# Tuning a nanobody against a FinO-like protein

The target is a fertility inhibition FinO-like protein from Cyanobacteriota, possibly just one domain of it: MQAKSEITLKFSGELPTATPAANKKVEVSLTDQNGIVFTALINAKSWRKAETNTSEFGDWAGAISGKLGQRTDNGFEVVDAGIQIFQKKAKESKPEEGTAVAEAGAAS

The starting nanobody is: QVQLQESGGGLVQPGGSLRLSCAASGDISKLYRMGWYRQSPGKQRELVATILRNGGTNHVYSVKGRFTISRENAKNAWYLQMNSLKPEDTGVYYCHAEDDDFDQSWGQGTQVTVSS

Folding the sequences together gives this model.
Amino acid sequence: MQAKSEITLKFSGELPTATPAANKKVEVSLTDQNGIVFTALINAKSWRKAETNTSEFGDWAGAISGKLGQRTDNGFEVVDAGIQIFQKKAKESKPEEGTAVAEAGAAS
Amino acid sequence: QVQLQESGGGLVQPGGSLRLSCAASGDISKLYRMGWYRQSPGKQRELVATILRNGGTNHVYSVKGRFTISRENAKNAWYLQMNSLKPEDTGVYYCHAEDDDFDQSWGQGTQVTVSS
Repeated sequence: MQAKSEITLKFSGELPTATPAANKKVEVSLTDQNGIVFTALINAKSWRKAETNTSEFGDWAGAISGKLGQRTDNGFEVVDAGIQIFQKKAKESKPEEGTAVAEAGAAS
Repeated sequence: QVQLQESGGGLVQPGGSLRLSCAASGDISKLYRMGWYRQSPGKQRELVATILRNGGTNHVYSVKGRFTISRENAKNAWYLQMNSLKPEDTGVYYCHAEDDDFDQSWGQGTQVTVSS
């Protein structure tokens, strides 16, 4: 009996590194806080959309999600992977009483 | 697909500078992405920097503040200015292009060696 493994890799600030791959895909690599390297094949069209969104949104967060695949030397493959970029709320220039004090360790 | 040719590689001491050039056989204003990759011995080819048609640039963390990608559409060329070079920057540098149809073009590579 086998468990099903799903993974979501969150990032912000910069897109992960990417290299062109066959079949109109890009190979994307992410290293997590434990030094584990995740590699995923993402549709090149989805990658371009992600690039455009990060350029247009300004302040954004991203996620790569899929199924945990084969073990590699430094981590794992992520299969059936997709990418999403989310726009963070923009600060409006109107007088409002904000109670949002900086949360420790939440940035970046 | 365009034909790409790198130039400007060589041997340099740590802390030195090099400027790589990529000459393209066609109109680079039609390309979606122009970039630089590098490959160190025993490692896979990795991204260094990209510039998109809209002017947006991306540099990997290890080269930020030291390397700058730029382009000259009129000369059908793009460049990598490499400052404050370190031994870990040693490798073969490839220019790369992607068009609107996701077709990829690669140069043959130019060697960069950073050694005292």

Numbering runs sequentially along each chain, without an antibody scheme. The site has a helical part, where the target's Ala44, Lys45, Arg48 and Glu51 meet the binder's CDR1 and CDR3. Beside it, the target's stretch from Glu14 to Pro20 lies against the binder's framework and the ends of CDR3.

All structures and binding effects here are computational predictions, with no experimental measurements behind them. Each step mutates the template, the best design so far, and is compared with it.

## Step 1: Tyr32 to Trp

What happens when the binder's Tyr32, in CDR1, becomes Trp?

Result: Predicted affinity is higher, and Trp32 enters the template. Both residues rest against the target's Arg48 and hydrogen-bond to its Glu51. The larger indole may cover the arginine better while still offering a hydrogen-bond donor.

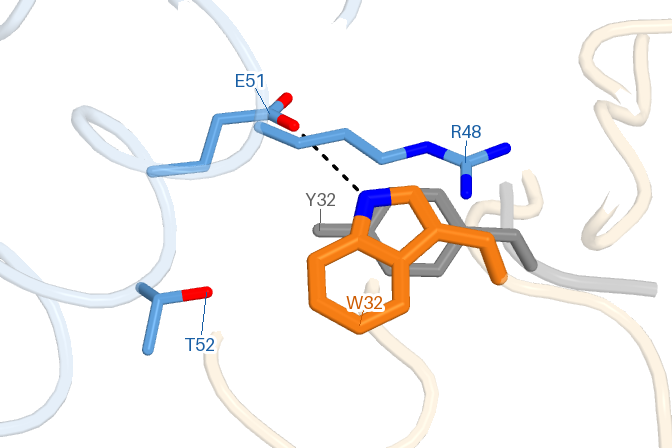
Tyr32 to Trp beside the target's Arg48, Glu51 and Thr52, with the old side chain gray, the new one orange and target residues blue. Throughout, dashed lines are the polar contacts of just the one model drawn; the text counts only contacts that most of the models share.

## Step 2: Leu52 to Ser

How does the binder fare with Ser replacing Leu52 in CDR2?

Result: It is expected to be a much weaker binder. Leu52 lies against the target's Glu51, whereas the variant cannot be placed reliably on the target. Small, polar serine probably gives up useful nonpolar cover of the glutamate's side chain.

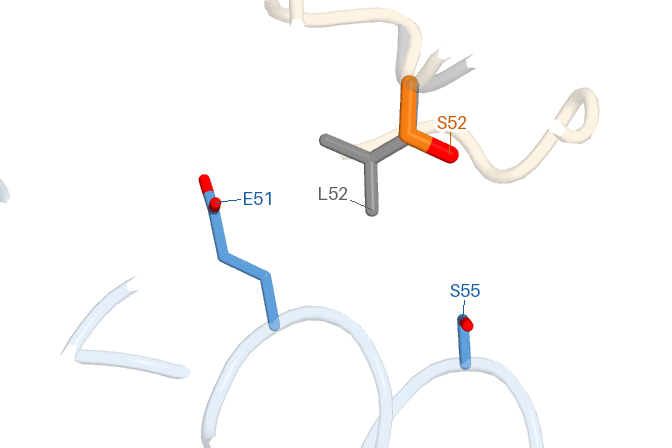
Leu52 to Ser, overlaid on the template's pose, near the target's Glu51 and Ser55.

## Step 3: Trp32 to Arg, Arg53 to Lys

What if Trp32 becomes Arg while Arg53, in CDR2, becomes Lys?

Result: Computed binding goes down sharply, and no trustworthy binding geometry emerges. Trp32 touches the target's Arg48 and Glu51, while Arg53 has no consistent partner. That makes position 32 the likelier cause, though this pair cannot separate the two.

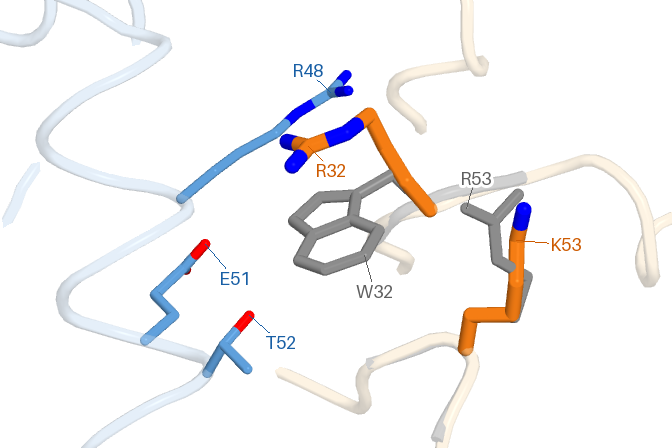
Trp32 to Arg and Arg53 to Lys, overlaid on the template's pose, with the target's Arg48, Glu51 and Thr52.

## Step 4: Asp100 to Phe

What does changing CDR3's Asp100 to Phe do?

Result: The mutation is predicted to weaken binding. Either residue hydrogen-bonds through its backbone to the target's Arg48, so that contact does not explain the difference. Losing a negative charge near the arginine may be the cost.

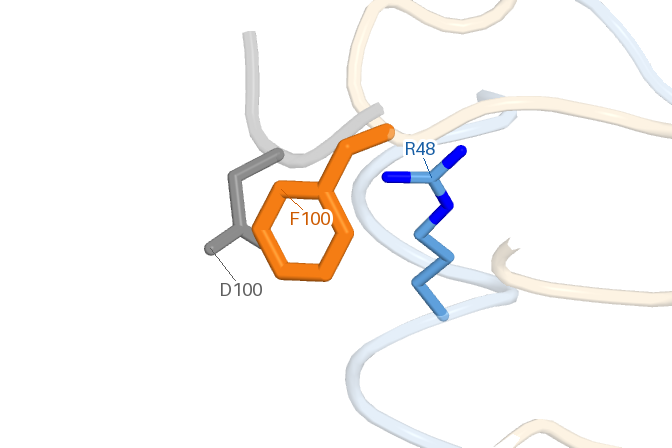
Asp100 to Phe next to the target's Arg48.

## Step 5: His59 to Tyr

Does it matter whether CDR2 carries His or Tyr at position 59?

Result: Tyr comes out ahead in the prediction and joins Trp32 in the template. His59 only grazes the target's Glu14, and Tyr59 only grazes its Thr17. Such faint contacts leave the gain unexplained.

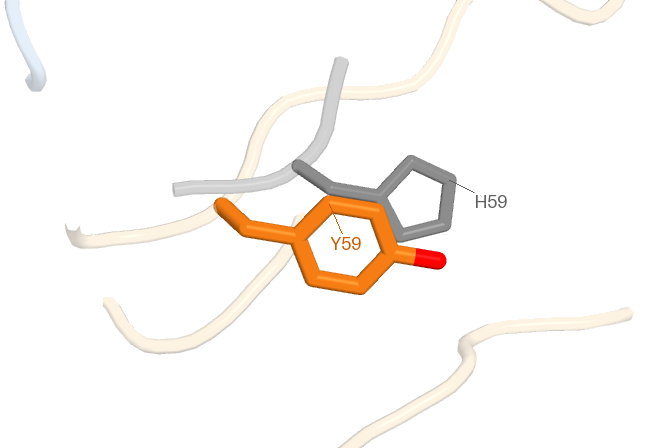
His59 to Tyr, with no target residue near enough to be drawn.

## Step 6: Arg33 to His

Which way does binding move when CDR1's Arg33 becomes His?

Result: Predicted affinity is far lower. Arg33 forms a salt bridge with the target's Glu51, and with His the complex has no dependable arrangement. Histidine is shorter and mostly uncharged at neutral pH, so it probably cannot sustain that pairing.

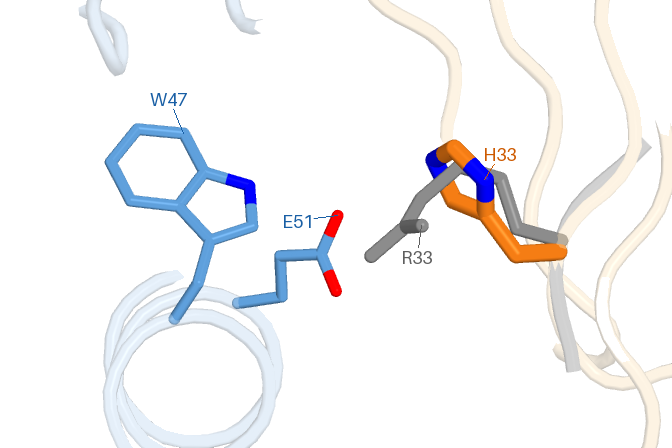
Arg33 to His, overlaid on the template's pose, near the target's Trp47 and Glu51.

## Step 7: Trp32 to Arg, Leu52 to Arg

What follows from putting Arg at both position 32 and position 52?

Result: The variant falls far behind in the prediction. The template's Trp32 and Leu52 both touch the target's Glu51, but the double mutant finds no convincing placement. Arginines might suit a glutamate, yet they also crowd positive charge near the target's Arg48. Neither mutation is isolated here.

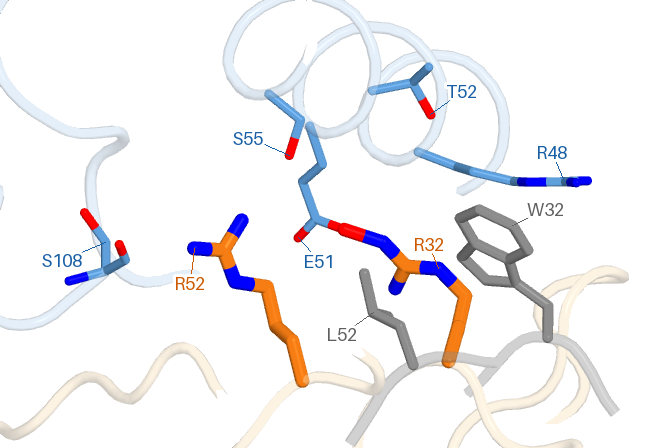
Trp32 to Arg and Leu52 to Arg, with the target's Arg48, Glu51, Thr52, Ser55 and Ser108.

## Step 8: Phe102 to Gly

How does the design respond when CDR3's Phe102 becomes Gly?

Result: Computed binding drops steeply, and the binder's position becomes uncertain. Phe102 sits against the target's Ala44, Lys45 and Arg48, where a ring can cover a methyl group and the hydrocarbon stems of basic side chains. Glycine removes that surface and may also loosen the loop.

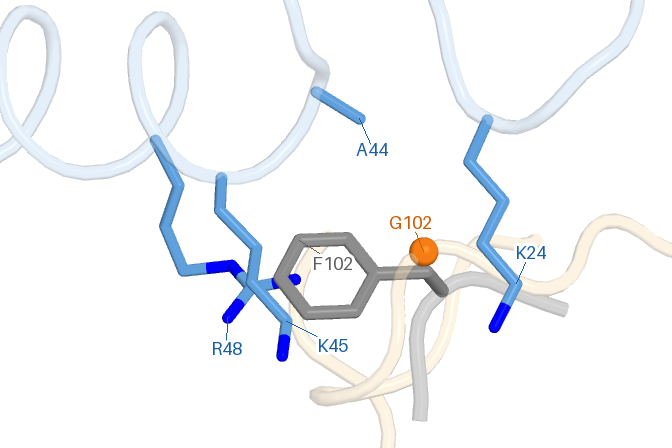
Phe102 to Gly, with the target's Lys24, Ala44, Lys45 and Arg48.

## Step 9: Thr57 to Pro, Asp100 to Tyr

What about Pro for Thr57 in CDR2, together with Tyr for Asp100?

Result: The pair is predicted to weaken binding greatly, leaving no reliable model of the complex. In the template, Thr57 has no lasting target contact, and Asp100's backbone bonds to the target's Arg48. Proline could distort the binder's backbone, and tyrosine removes a negative charge. Either or both may be responsible.

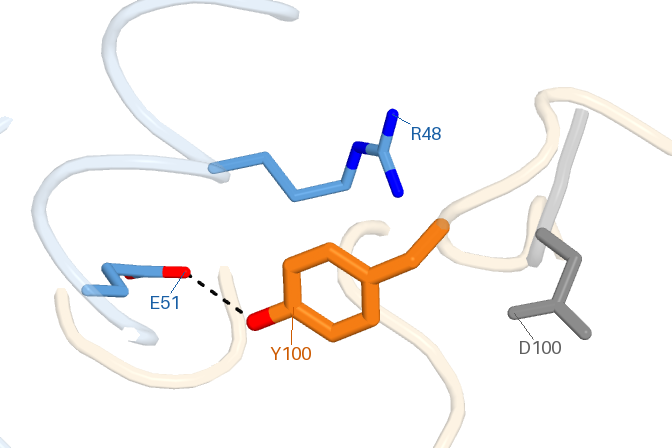
Asp100 to Tyr near the target's Arg48 and Glu51.

## Step 10: Phe102 to Trp

Where does Trp in place of Phe102 leave the design?

Result: It is expected to be a far weaker binder. Trp keeps Phe's contacts with the target's Ala44, Lys45 and Arg48, and the binder's Asp100 even gains a salt bridge to Arg48. However, the binder's Val60 loses touch with the target's Thr17. The bulkier ring may shift the nanobody, although these changes hardly account for so large a drop.

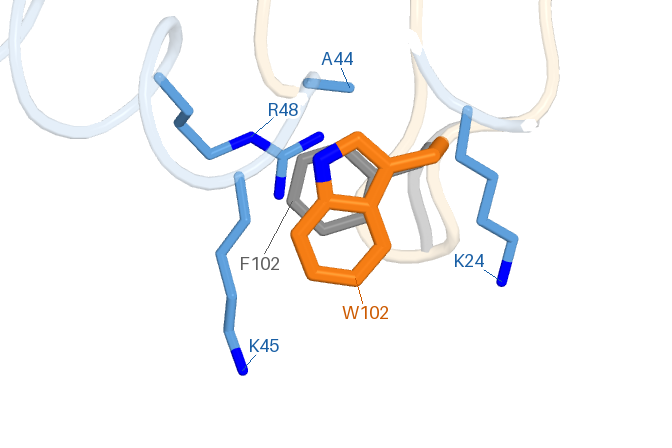
Phe102 to Trp, with the target's Lys24, Ala44, Lys45 and Arg48.

## Step 11: Asn58 to Tyr

What is the effect of mutating CDR2's Asn58 to Tyr?

Result: Predicted affinity is lower. Asn58 merely brushes the target from Glu14 to Thr17, whereas Tyr58 packs against its Leu15 and hydrogen-bonds to its Thr54. Meanwhile, the binder's Trp106 loses contact with the target's Pro20. The local gain may come at the expense of fit elsewhere.

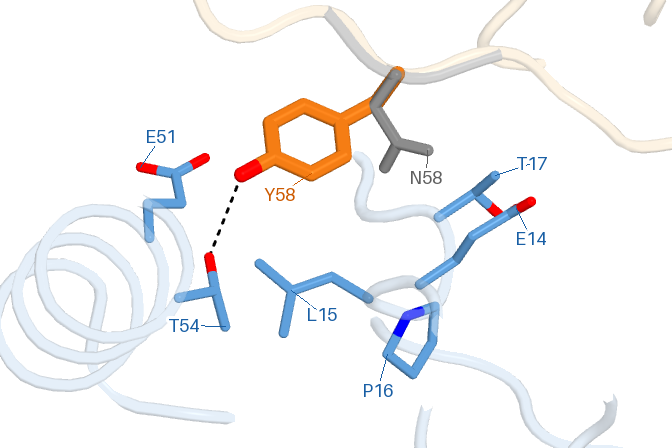
Asn58 to Tyr, with the target's Glu14, Leu15, Pro16, Thr17, Glu51 and Thr54.

## Step 12: Trp32 to Arg, Arg53 to Lys

How do Arg32 and Lys53 behave in the template that now carries Tyr59?

Result: As in step 3, computed binding goes down sharply and the complex is poorly defined. The mutations again replace Trp32, which touches the target's Arg48 and Glu51, and Arg53, which lacks a steady partner. Tyr59 does not rescue them.

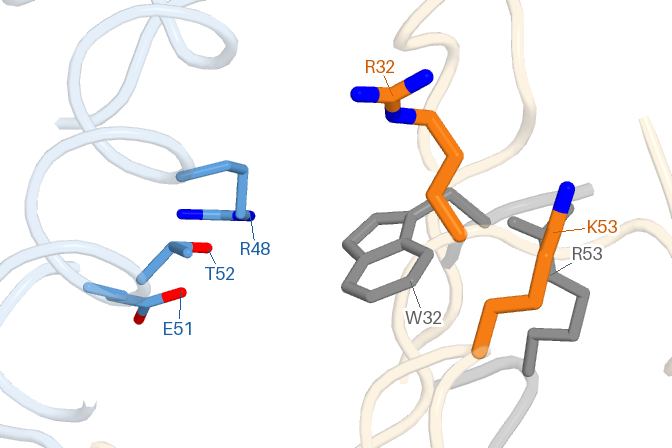
Trp32 to Arg and Arg53 to Lys, with the target's Arg48, Glu51 and Thr52.

## Step 13: Tyr59 to Ala

What happens if Tyr59 becomes Ala?

Result: The variant comes out behind in the prediction. Tyr59's light touch on the target's Thr17 disappears, and Ala makes no consistent contact. Tyr thus outperforms both His and Ala, perhaps by supporting the binder's own structure, though the contacts do not show why.

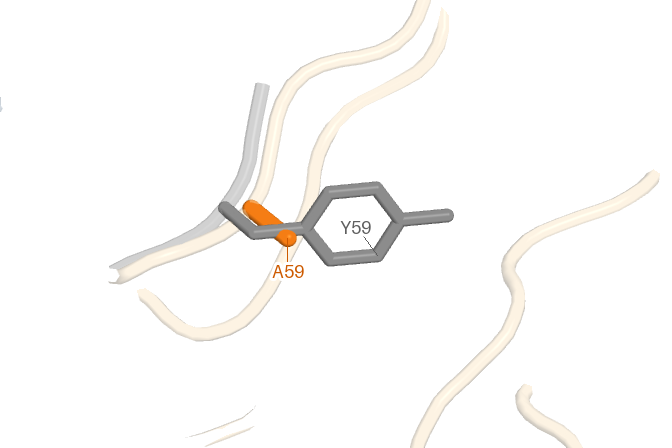
Tyr59 to Ala, with no target residue within drawing distance.

## Step 14: Trp32 to Arg

What does Trp32 to Arg do on its own?

Result: Predicted affinity is much lower. Trp32's packing on the target's Arg48 and hydrogen bond to Glu51 give way to an unresolved binding mode. Plausibly, Arg48 welcomes an aromatic face and repels another arginine. This mutation could suffice to explain steps 3, 7 and 12, so those say little about Lys53 or Arg52.

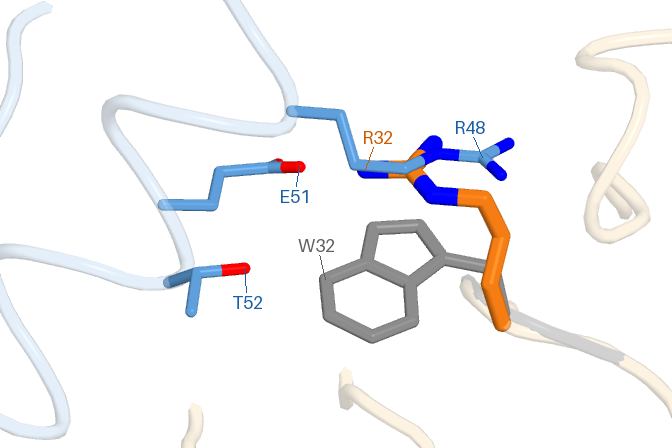
Trp32 to Arg, overlaid on the template's pose, with the target's Arg48, Glu51 and Thr52.

## Step 15: Leu52 to Ile, Phe102 to Tyr

How does Ile at position 52 combine with Tyr at position 102?

Result: The pair is predicted to strengthen binding, and both mutations enter the template. Ile52, like Leu, rests on the target's Glu51. Tyr102 keeps Phe's contacts with the target's Ala44, Lys45 and Arg48 and also reaches Lys24. The binder's Arg33 now lies close to the like-charged Arg48, a possible cost. Tyr may add reach without Trp's bulk, but neither mutation can be credited alone.

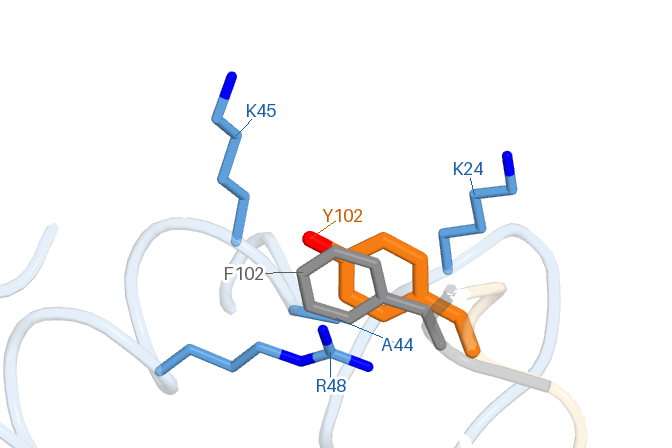
Phe102 to Tyr, with the target's Lys24, Ala44, Lys45 and Arg48.

## Step 16: Asn58 to Tyr, Gln104 to Trp

What if Asn58 becomes Tyr and CDR3's Gln104 becomes Trp?

Result: Computed binding goes down substantially. Asn58 skims the target's Leu15 and Pro16, and Tyr58 only skims Glu14 and Leu15. Trp104 keeps Gln's contact with the target's Pro20 and adds Thr19, but the binder's His96 loses Pro20. Arg33 also moves away from the target's Arg48. The added bulk may disturb the fit, though the blame cannot be divided between the mutations.

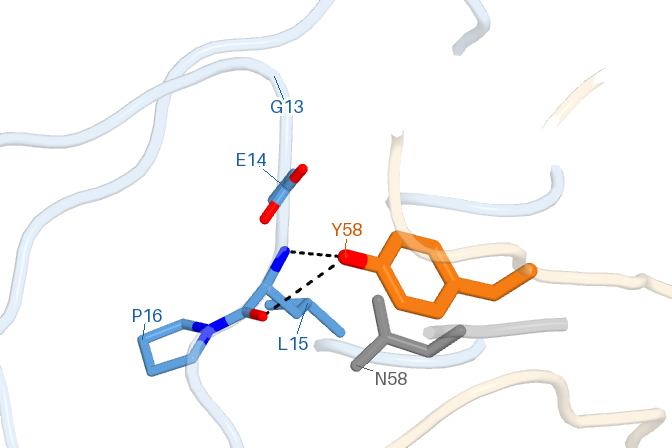
Asn58 to Tyr beside the target's Gly13, Glu14, Leu15 and Pro16.

## The resulting design

The best design comes from step 15 and carries Trp32, Ile52, Tyr59 and Tyr102. It is expected to be a far stronger binder than the starting nanobody, and its interface is modelled with confidence.

Its sequence is: QVQLQESGGGLVQPGGSLRLSCAASGDISKLWRMGWYRQSPGKQRELVATIIRNGGTNYVYSVKGRFTISRENAKNAWYLQMNSLKPEDTGVYYCHAEDDDYDQSWGQGTQVTVSS

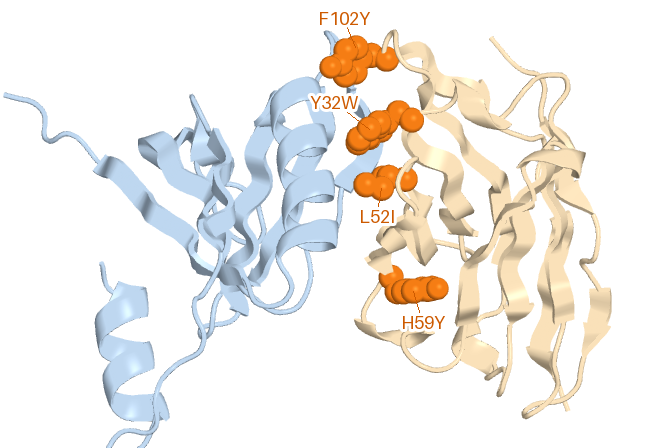
The whole final complex, with the target pale blue, the binder pale orange and the side chains that differ from the start as orange spheres.

## What this target wants from a binder

Around the target's Arg48 and Glu51, the predictions favor a binder with a hydrogen-bonding aromatic at 32, preferably Trp, Arg at 33, and a branched nonpolar residue at 52. They favor a single aromatic ring at 102, against the target's Ala44 and Lys45, and Asp over Phe at 100. Tyr is preferred at 59, for reasons that remain unclear.

Other binder residues support the modelled interface but are not varied individually. Glu98 pairs with the target's Arg48, which also bonds to Asp99's backbone, and Asn54 bonds to the target's Ser55. Along the target's extended stretch, the binder's Lys64 meets Glu14, Val60 meets Thr17, Tyr37 meets Ala18 and Thr19, and His96, Gln104 and Trp106 gather on Pro20.

The predictions disfavor Arg at 32, His at 33, Ser at 52, Tyr at 58, and Gly or Trp at 102. They also suggest caution with bulky side chains that gain a local contact while the binder loses its hold on the target's Thr17 or Pro20.